Client: What are the two sequences?

Consultant: The target is a lipocalin-like domain-containing protein from Flavobacterium: MKNSYIFILLIFAISSCSKKSALNPLLGDWKMKELVNNGNVSDKTTFTDDSIITVIDTEGKSIEIKGIYKFDRKNKSLEITTRSYNVNYKIVSIDDDHMDLEDAQSKKIFKYIRY

The starting design is an 88-residue minibinder: MDKEELKEKLIYLGYESLKGYLVDGKITAKELKEYMKALLDIIDEMSEEELEEFMELREKDINEAVKILMMMVEARIKRRRRRRRRRR

Here is the predicted structure of the unmutated complex.
């Protein structure tokens, strides 16, 4: 029992600092907060190590937009580049469960939560 | 740039603006469904020439391009709502 406690402590110590999450907090799936309970429109965004995928579902149509991104943690900036456009955000805040992005042009803040 | 790329740019431009409407409280989340349908229909109806002209405007003045696109969306919404009120 004491040996199991030590082993469990080592596992928790390793897991308590998720290096992947700490290094790139964007990774995973995000949904626009205002659309969480909207059955008619969804905005789902997925970050992988090098790619971003946004899926907008509305009215029986599904629009998928793929791109790459550059994340600058020091300057809190996010640049997204698709085949056809480039957009820049300032990361106003981000934690394990919430992300607020300010569009560099409009200055509007879009709020995302994990799902 | 091919036709599908031009459409993707306009869809993204319009959707970003409609998210702005939502955040500003100009439309509700339920209304966003109606606005998105209008946006997609307008873009599907554009010719290649119209798409190219709109993208030239976007490159020169993105705020004007957004304004015109949203005016088209709003006009389409008003027309569709008027038709619904007249049907029995």
């Amino acid at each position: 029992m004491k040996n199991s406690y030590i082993f469990i402590l080592l596992i928790f110590a390793i897991s308590s600092c998720s290096k992947k999450s700490a290094l790139n907090p964007l990774l995973g799936d995000w949904k626009m907060k205002e659309l969480v309970n909207n059955g008619n429109v969804s905005d789902k965004t997925t970050f992988t190590d090098d790619s971003i995928i946004t899926v907008i579902d509305t009215e029986g149509k599904s629009i998928e937009i793929k791109g790459i991104y550059k994340f600058d943690r020091k300057n809190k900036s996010l640049e997204i580049t698709t085949r056809s456009y480039n957009v820049n955000y300032k990361i106003v805040s981000i934690d394990d469960d919430h992300m607020d992005l300010e569009d560099a042009q409009s200055k509007k803040i879009f709020k995302y939560i994990r799902y | 740039m091919d036709k599908e790329e031009l459409k993707e740019k306009l869809i993204y431009l319009g959707y970003e603006s409609l998210k702005g409407y939502l955040v500003d409280g100009k439309i509700t989340a339920k209304e966003l469904k109606e606005y998105m349908k209008a946006l997609l229909d307008i873009i599907d109806e554009m010719s290649e020439e119209e798409l190219e002209e709109f993208m030239e405007l976007r490159e020169k003045d993105i705020n004007e391009a957004v304004k015109i696109l949203m005016m088209m969306v709003e006009a389409r919404i008003k027309r569709r709502r008027r038709r619904r009120r007249r049907r029995r």

Client: Where does the binder sit?

Consultant: Its first two helices lie across the target's strands and neighboring loops. Helix 1 runs from target Arg83 past Tyr85 and Asp43 to Phe110, while helix 2 covers target Val41, Thr58 and Ile63. Every structure and binding outcome here is computed, and none is measured.

Client: The first trial is K37D. What is its predicted consequence for binding?

Consultant: A plain improvement. Binder Lys37, in helix 2, only grazes target Glu59, and the aspartate grazes Thr58 instead. Binder Lys33 gains contact with target Val41, while the salt bridges from binder Glu5 to target Arg83 and binder Lys19 to target Asp43 disappear. These contacts do not readily explain the gain, though an acid may suit the nearby target Lys61. K37D is carried forward.

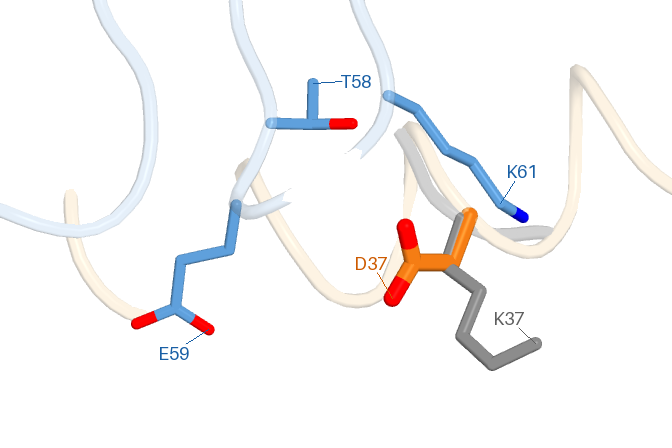
K37D beside target Thr58, Glu59 and Lys61, with the old side chain gray, the new one orange and target residues blue. Throughout, dashed lines are the polar contacts of just the one model drawn; the description keeps to bonds found in a majority of the models.

Client: With R58M/I62D, is predicted binding weaker or stronger than in the best design so far?

Consultant: Much weaker, and the binder can no longer be placed with confidence. Neither binder Arg58 in helix 3 nor Ile62 in helix 4 has a steady target contact beforehand. Replacing a hydrophobic isoleucine with a charge could disturb the binder's own fold, but this trial cannot separate the changes.

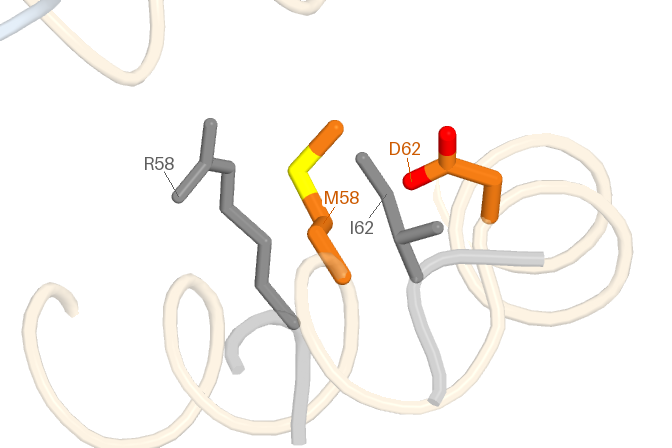
R58M/I62D, with no target residue close enough to be drawn.

Client: Does Y12M/R58M gain or lose affinity in the prediction?

Consultant: It gains a great deal. In helix 1, binder Tyr12 packs against target Tyr85 and Val87, whereas methionine lies against Ile65 and Tyr85. Binder Leu13 now reaches target Tyr85 too, and binder Glu5 touches target Arg83. A flexible nonpolar chain may fit this patch better than a rigid ring. Binder position 58 stays clear of the target, but neither change is tested alone, so they share the credit and both are kept. Since Met58 is acceptable here, I62D looks the likelier cause of the previous loss.

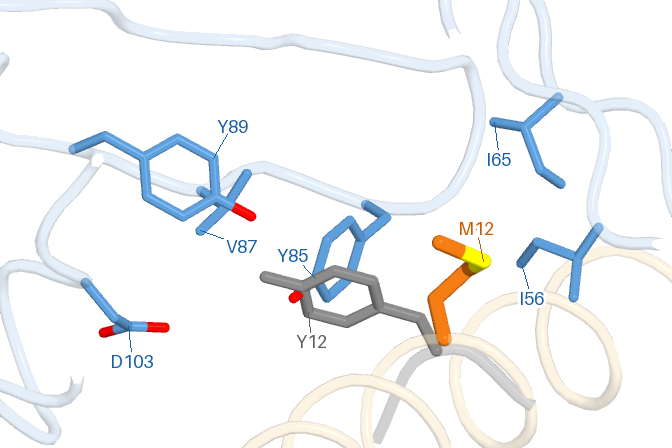
Y12M among target Ile56, Ile65, Tyr85, Val87 and Tyr89.

Client: Does Y15Q/L40F impair modelled binding?

Consultant: Yes, severely, leaving no reliable bound arrangement. Binder Tyr15, in helix 1, hydrogen bonds to target Asp43 and packs against it and Ile56. Binder Leu40, in helix 2, rests on target Ile63. Glutamine may cover too little surface, or phenylalanine may be too bulky; either could be responsible.

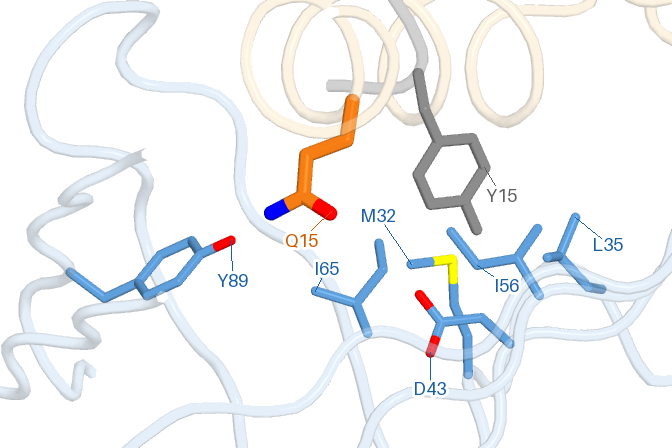
Y15Q near target Asp43, Ile56 and Ile65.

Client: How would you describe the predicted effect of K33Q?

Consultant: Essentially none. Binder Lys33, in helix 2, lies against target Asn40 and Glu59, and glutamine lies against Val41 and Glu59. The positive charge seems dispensable, but with nothing gained, lysine stays.

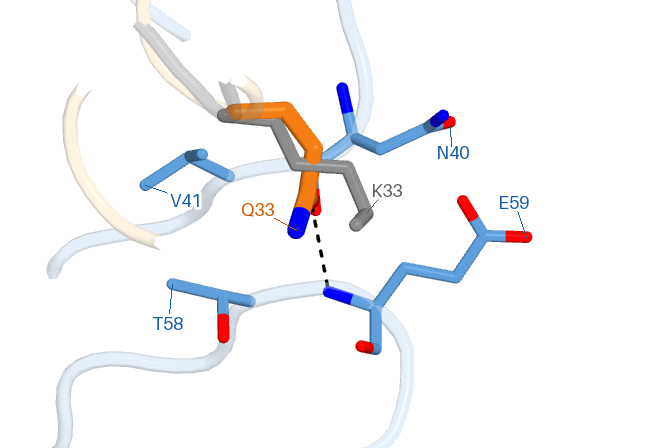
K33Q beside target Asn40, Val41 and Glu59.

Client: Is the binder with V23L expected to be weaker or stronger?

Consultant: Far weaker. Binder Val23, in helix 1, fits against target Glu34, Lys108 and Phe110. Leucine retains only Phe110, and neighboring binder Asp24 loses its packing on target Lys108. Both side chains are hydrophobic, so shape is the likely issue: the longer leucine may keep this end of the helix from settling.

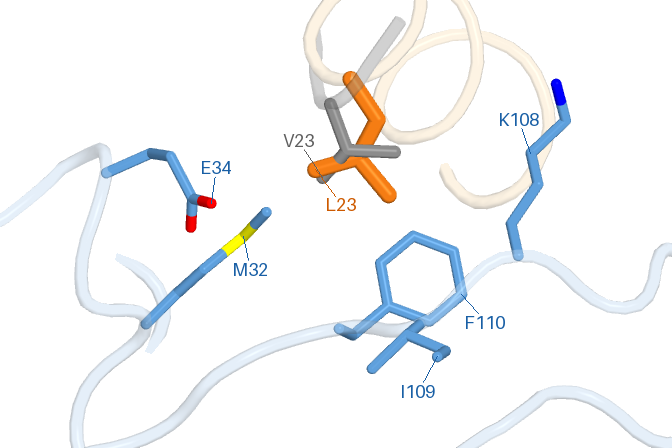
V23L near target Glu34, Lys108 and Phe110.

Client: Does E16L gain or lose predicted affinity?

Consultant: Neither; it is about the same. Binder Glu16, in helix 1, hydrogen bonds to target Tyr89 and touches Phe110, but sits near the like charge of Asp103. Leucine trades all that for packing on target Tyr85, and binder Lys19 regains its salt bridge to target Asp43. The gains and losses may cancel, and glutamate stays.

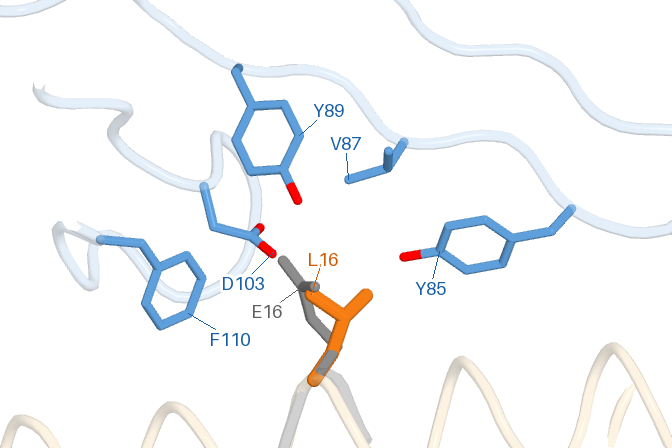
E16L among target Tyr85, Tyr89, Asp103 and Phe110.

Client: Is K19M/A29S predicted to impair binding?

Consultant: Yes, greatly. In helix 1, binder Met19 packs on target Met32 and Phe110 just as lysine does, and in helix 2, Ser29 touches target Asn38 just as alanine does. Elsewhere, binder Tyr15 loses packing on target Asp43, and binder Val23 and Asp24 lose it on target Lys108. New contacts from binder Glu5 to target Ser84 and binder Glu16 to target Tyr85 do not compensate. Removing a positive charge near target Asp43 might shift the helix, but the serine cannot be cleared.

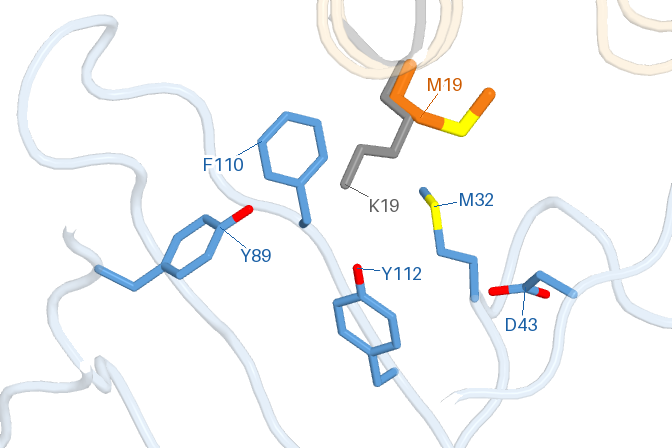
K19M near target Met32, Asp43 and Phe110.

Client: What binding consequence is computed for K33R?

Consultant: A plain decline. Arginine keeps binder Lys33's contacts with target Asn40 and Glu59, adds Val41 and forms a salt bridge with Glu59, so the contacts do not explain the result. Taken with the neutral outcome for glutamine, it suggests that charge pairing earns little here.

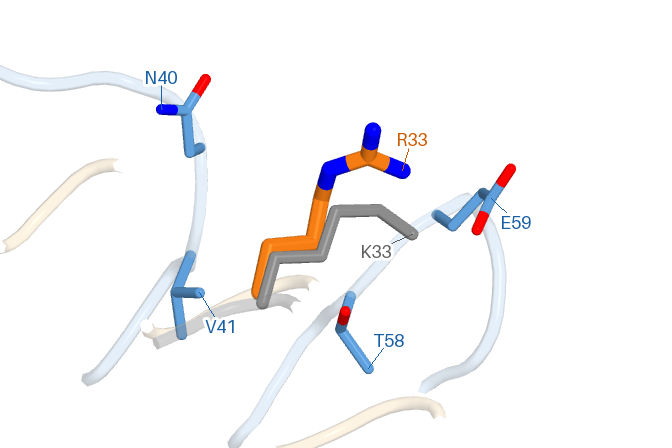
K33R beside target Asn40, Val41 and Glu59.

Client: Weaker or stronger in the prediction: the binder with E5N?

Consultant: Neither. Binder Glu5, early in helix 1, packs against target Arg83. Asparagine keeps that contact and adds a hydrogen bond to Arg83 and a backbone hydrogen bond with Ser84. Such bonds at the edge of a site probably compete with water and yield little. Glutamate stays.

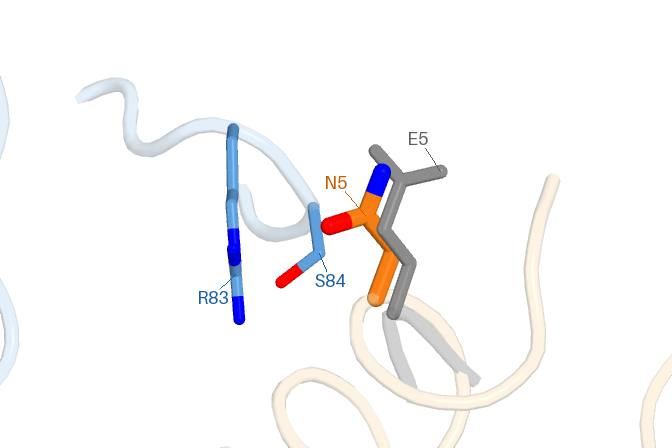
E5N next to target Arg83 and Ser84.

Client: Does Y15R gain or lose modelled affinity against the best design so far?

Consultant: It plainly gains. Arginine keeps binder Tyr15's packing on target Asp43 and Ile56, reaches Thr54, and replaces the hydrogen bond to Asp43 with a salt bridge. Its long stem and charged tip seem suited to a hydrophobic surface bordering an acid. Binder Glu5 and Lys9 also gain backbone hydrogen bonds with target Ser84, and binder Lys19 bonds to target Tyr89. In exchange, binder Glu8 loses its salt bridge to target Arg83, and binder Asp24 and Met36 lose packing on target Lys108 and Thr58, respectively. Y15R is carried forward.

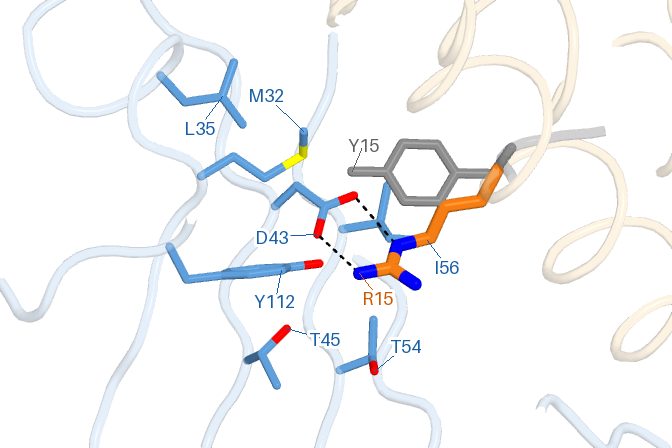
Y15R among target Asp43, Thr45, Thr54 and Ile56.

Client: Does K9E/L22D impair predicted binding?

Consultant: Yes, heavily, and the binder's position becomes uncertain. Both changes are in helix 1. Binder Lys9 packs on target Ser84 and shares a backbone hydrogen bond with it, while binder Leu22 covers target Met32, Glu34 and Leu35. An aspartate on that largely nonpolar patch, beside another acid, looks costly, although the charge reversal at position 9 may contribute.

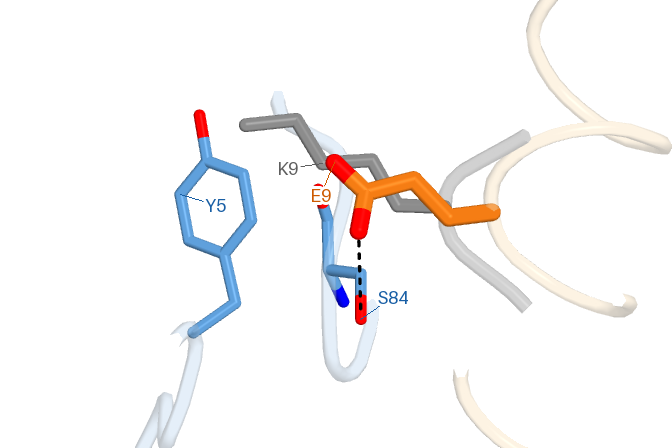
K9E near target Tyr5 and Ser84.

Client: What is the expected consequence of L22E?

Consultant: A large decline. Glutamate gives up binder Leu22's packing on target Met32 and Leu35, keeping only Glu34, whose charge matches its own. Binder Lys19 loses its bond to target Tyr89 and binder Leu40 leaves target Lys61, though binder Asp24 regains packing on target Lys108. Lost hydrophobic contact and repulsion are the likely causes, and would fit the result with aspartate too.

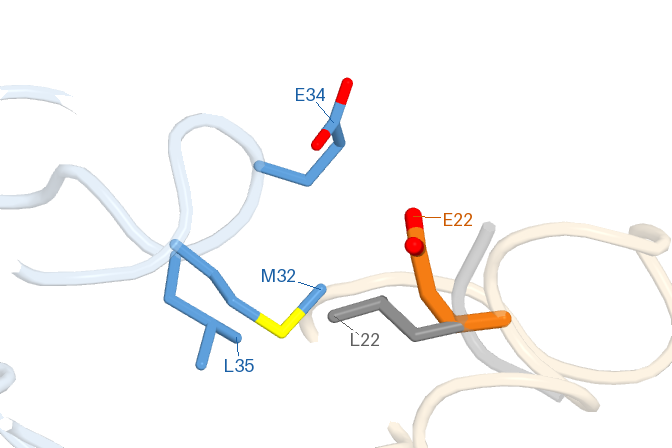
L22E against target Met32, Glu34 and Leu35.

Client: Is modelled binding weaker or stronger with E5G/L32F?

Consultant: Neither. Glycine gives up binder Glu5's salt bridge to target Arg83 and its packing on Arg83 and Ser84, but keeps the backbone hydrogen bond with Ser84. In helix 2, binder Leu32 touches target Leu35 and Val41, while phenylalanine touches Leu35 and Asp43. Binder Lys9 loses its bond to target Ser84, and binder Val23 its contact with target Lys108. Both positions appear forgiving, unless the changes offset each other. Neither is kept.

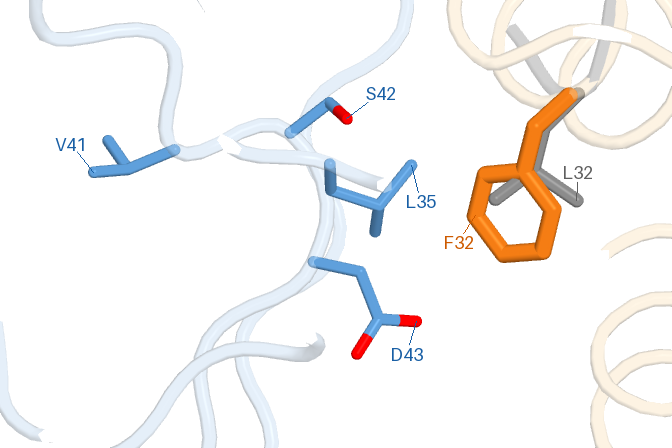
L32F, from E5G/L32F, near target Leu35, Val41 and Asp43.

Client: Does K19M/M36F gain or lose computed affinity?

Consultant: It loses a great deal. Methionine preserves binder Lys19's packing on target Met32 and Phe110, but cannot replace its hydrogen bonds to Tyr89 and Tyr112. In helix 2, phenylalanine keeps binder Met36's contact with target Ile56 and adds Val41. Binder Arg15, Glu16 and Leu22 lose packing on target Thr54, Tyr89 and Met32, respectively, though binder Glu8 pairs with target Arg83 again and binder Asp24 packs on target Lys108. Both variants carrying K19M fare badly, which suggests the lysine's charged tip matters, but it is never changed alone.

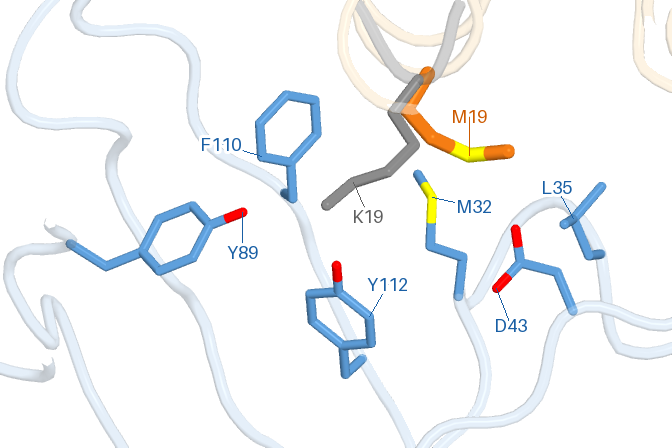
K19M, from K19M/M36F, among target Met32, Tyr89, Phe110 and Tyr112.

Client: Is L32Q expected to impair binding?

Consultant: No, binding is predicted to stay intact. Glutamine keeps binder Leu32's contact with target Leu35 but drops Val41. Binder Met36 picks up target Thr58, and binder Val23 loses target Lys108. This position apparently need not be hydrophobic, though leucine stays.

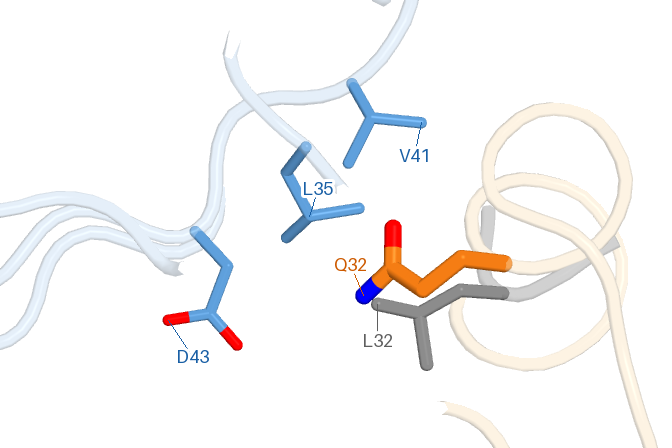
L32Q near target Leu35, Val41 and Asp43.

Client: And the predicted consequence of L32F alone?

Consultant: None to speak of. The ring keeps binder Leu32's contacts with target Leu35 and Val41 and adds Asp43, without evident benefit, so it is not adopted. This suggests that E5G was also harmless in the earlier pair.

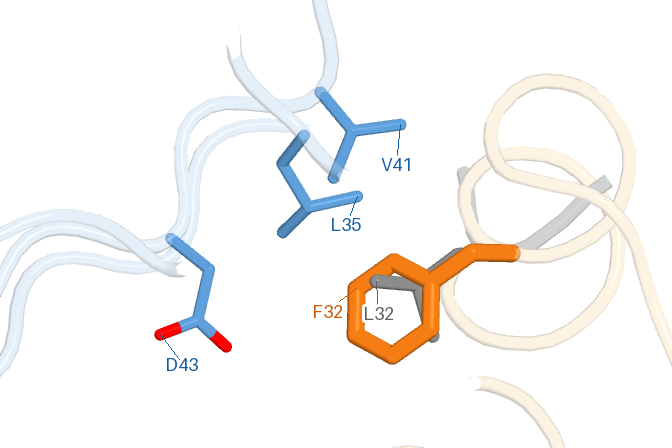
L32F beside target Leu35, Val41 and Asp43.

Client: Which design is best overall?

Consultant: The one carrying Y12M/Y15R/K37D/R58M. It is predicted to bind far better than the start, with a confidently modelled interface in which binder Asp37 hydrogen bonds to target Thr58.

Its sequence is: MDKEELKEKLIMLGRESLKGYLVDGKITAKELKEYMDALLDIIDEMSEEELEEFMELMEKDINEAVKILMMMVEARIKRRRRRRRRRR

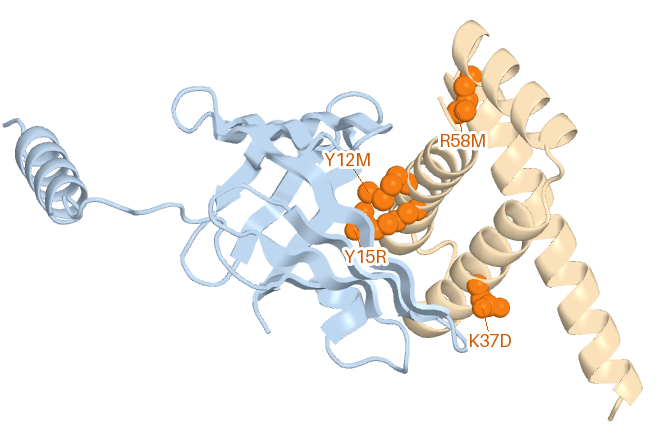
The whole final complex, with the target pale blue, the binder pale orange and side chains that differ from the start as orange spheres.

Client: What does this target want from a binder?

Consultant: The predictions favor a closely fitted helix 1. The clearest preferences are binder Arg15 to pair with target Asp43 while covering Ile56, hydrophobic Leu22 over target Met32 and Leu35, and compact Val23 against target Lys108 and Phe110. Paired changes give less certain support to binder Met12 on target Ile65 and Tyr85, alongside Met58, and to binder Lys19 reaching target Tyr89 and Tyr112. On helix 2, aspartate is favored over lysine at position 37.

Binder positions 5, 16 and 32 tolerate the substitutions tried, and position 33 accepts lysine or glutamine. The predictions argue against an acid at 22, leucine at 23 and arginine at 33, and more tentatively against methionine at 19, aspartate at 62 and the Y15Q/L40F pair.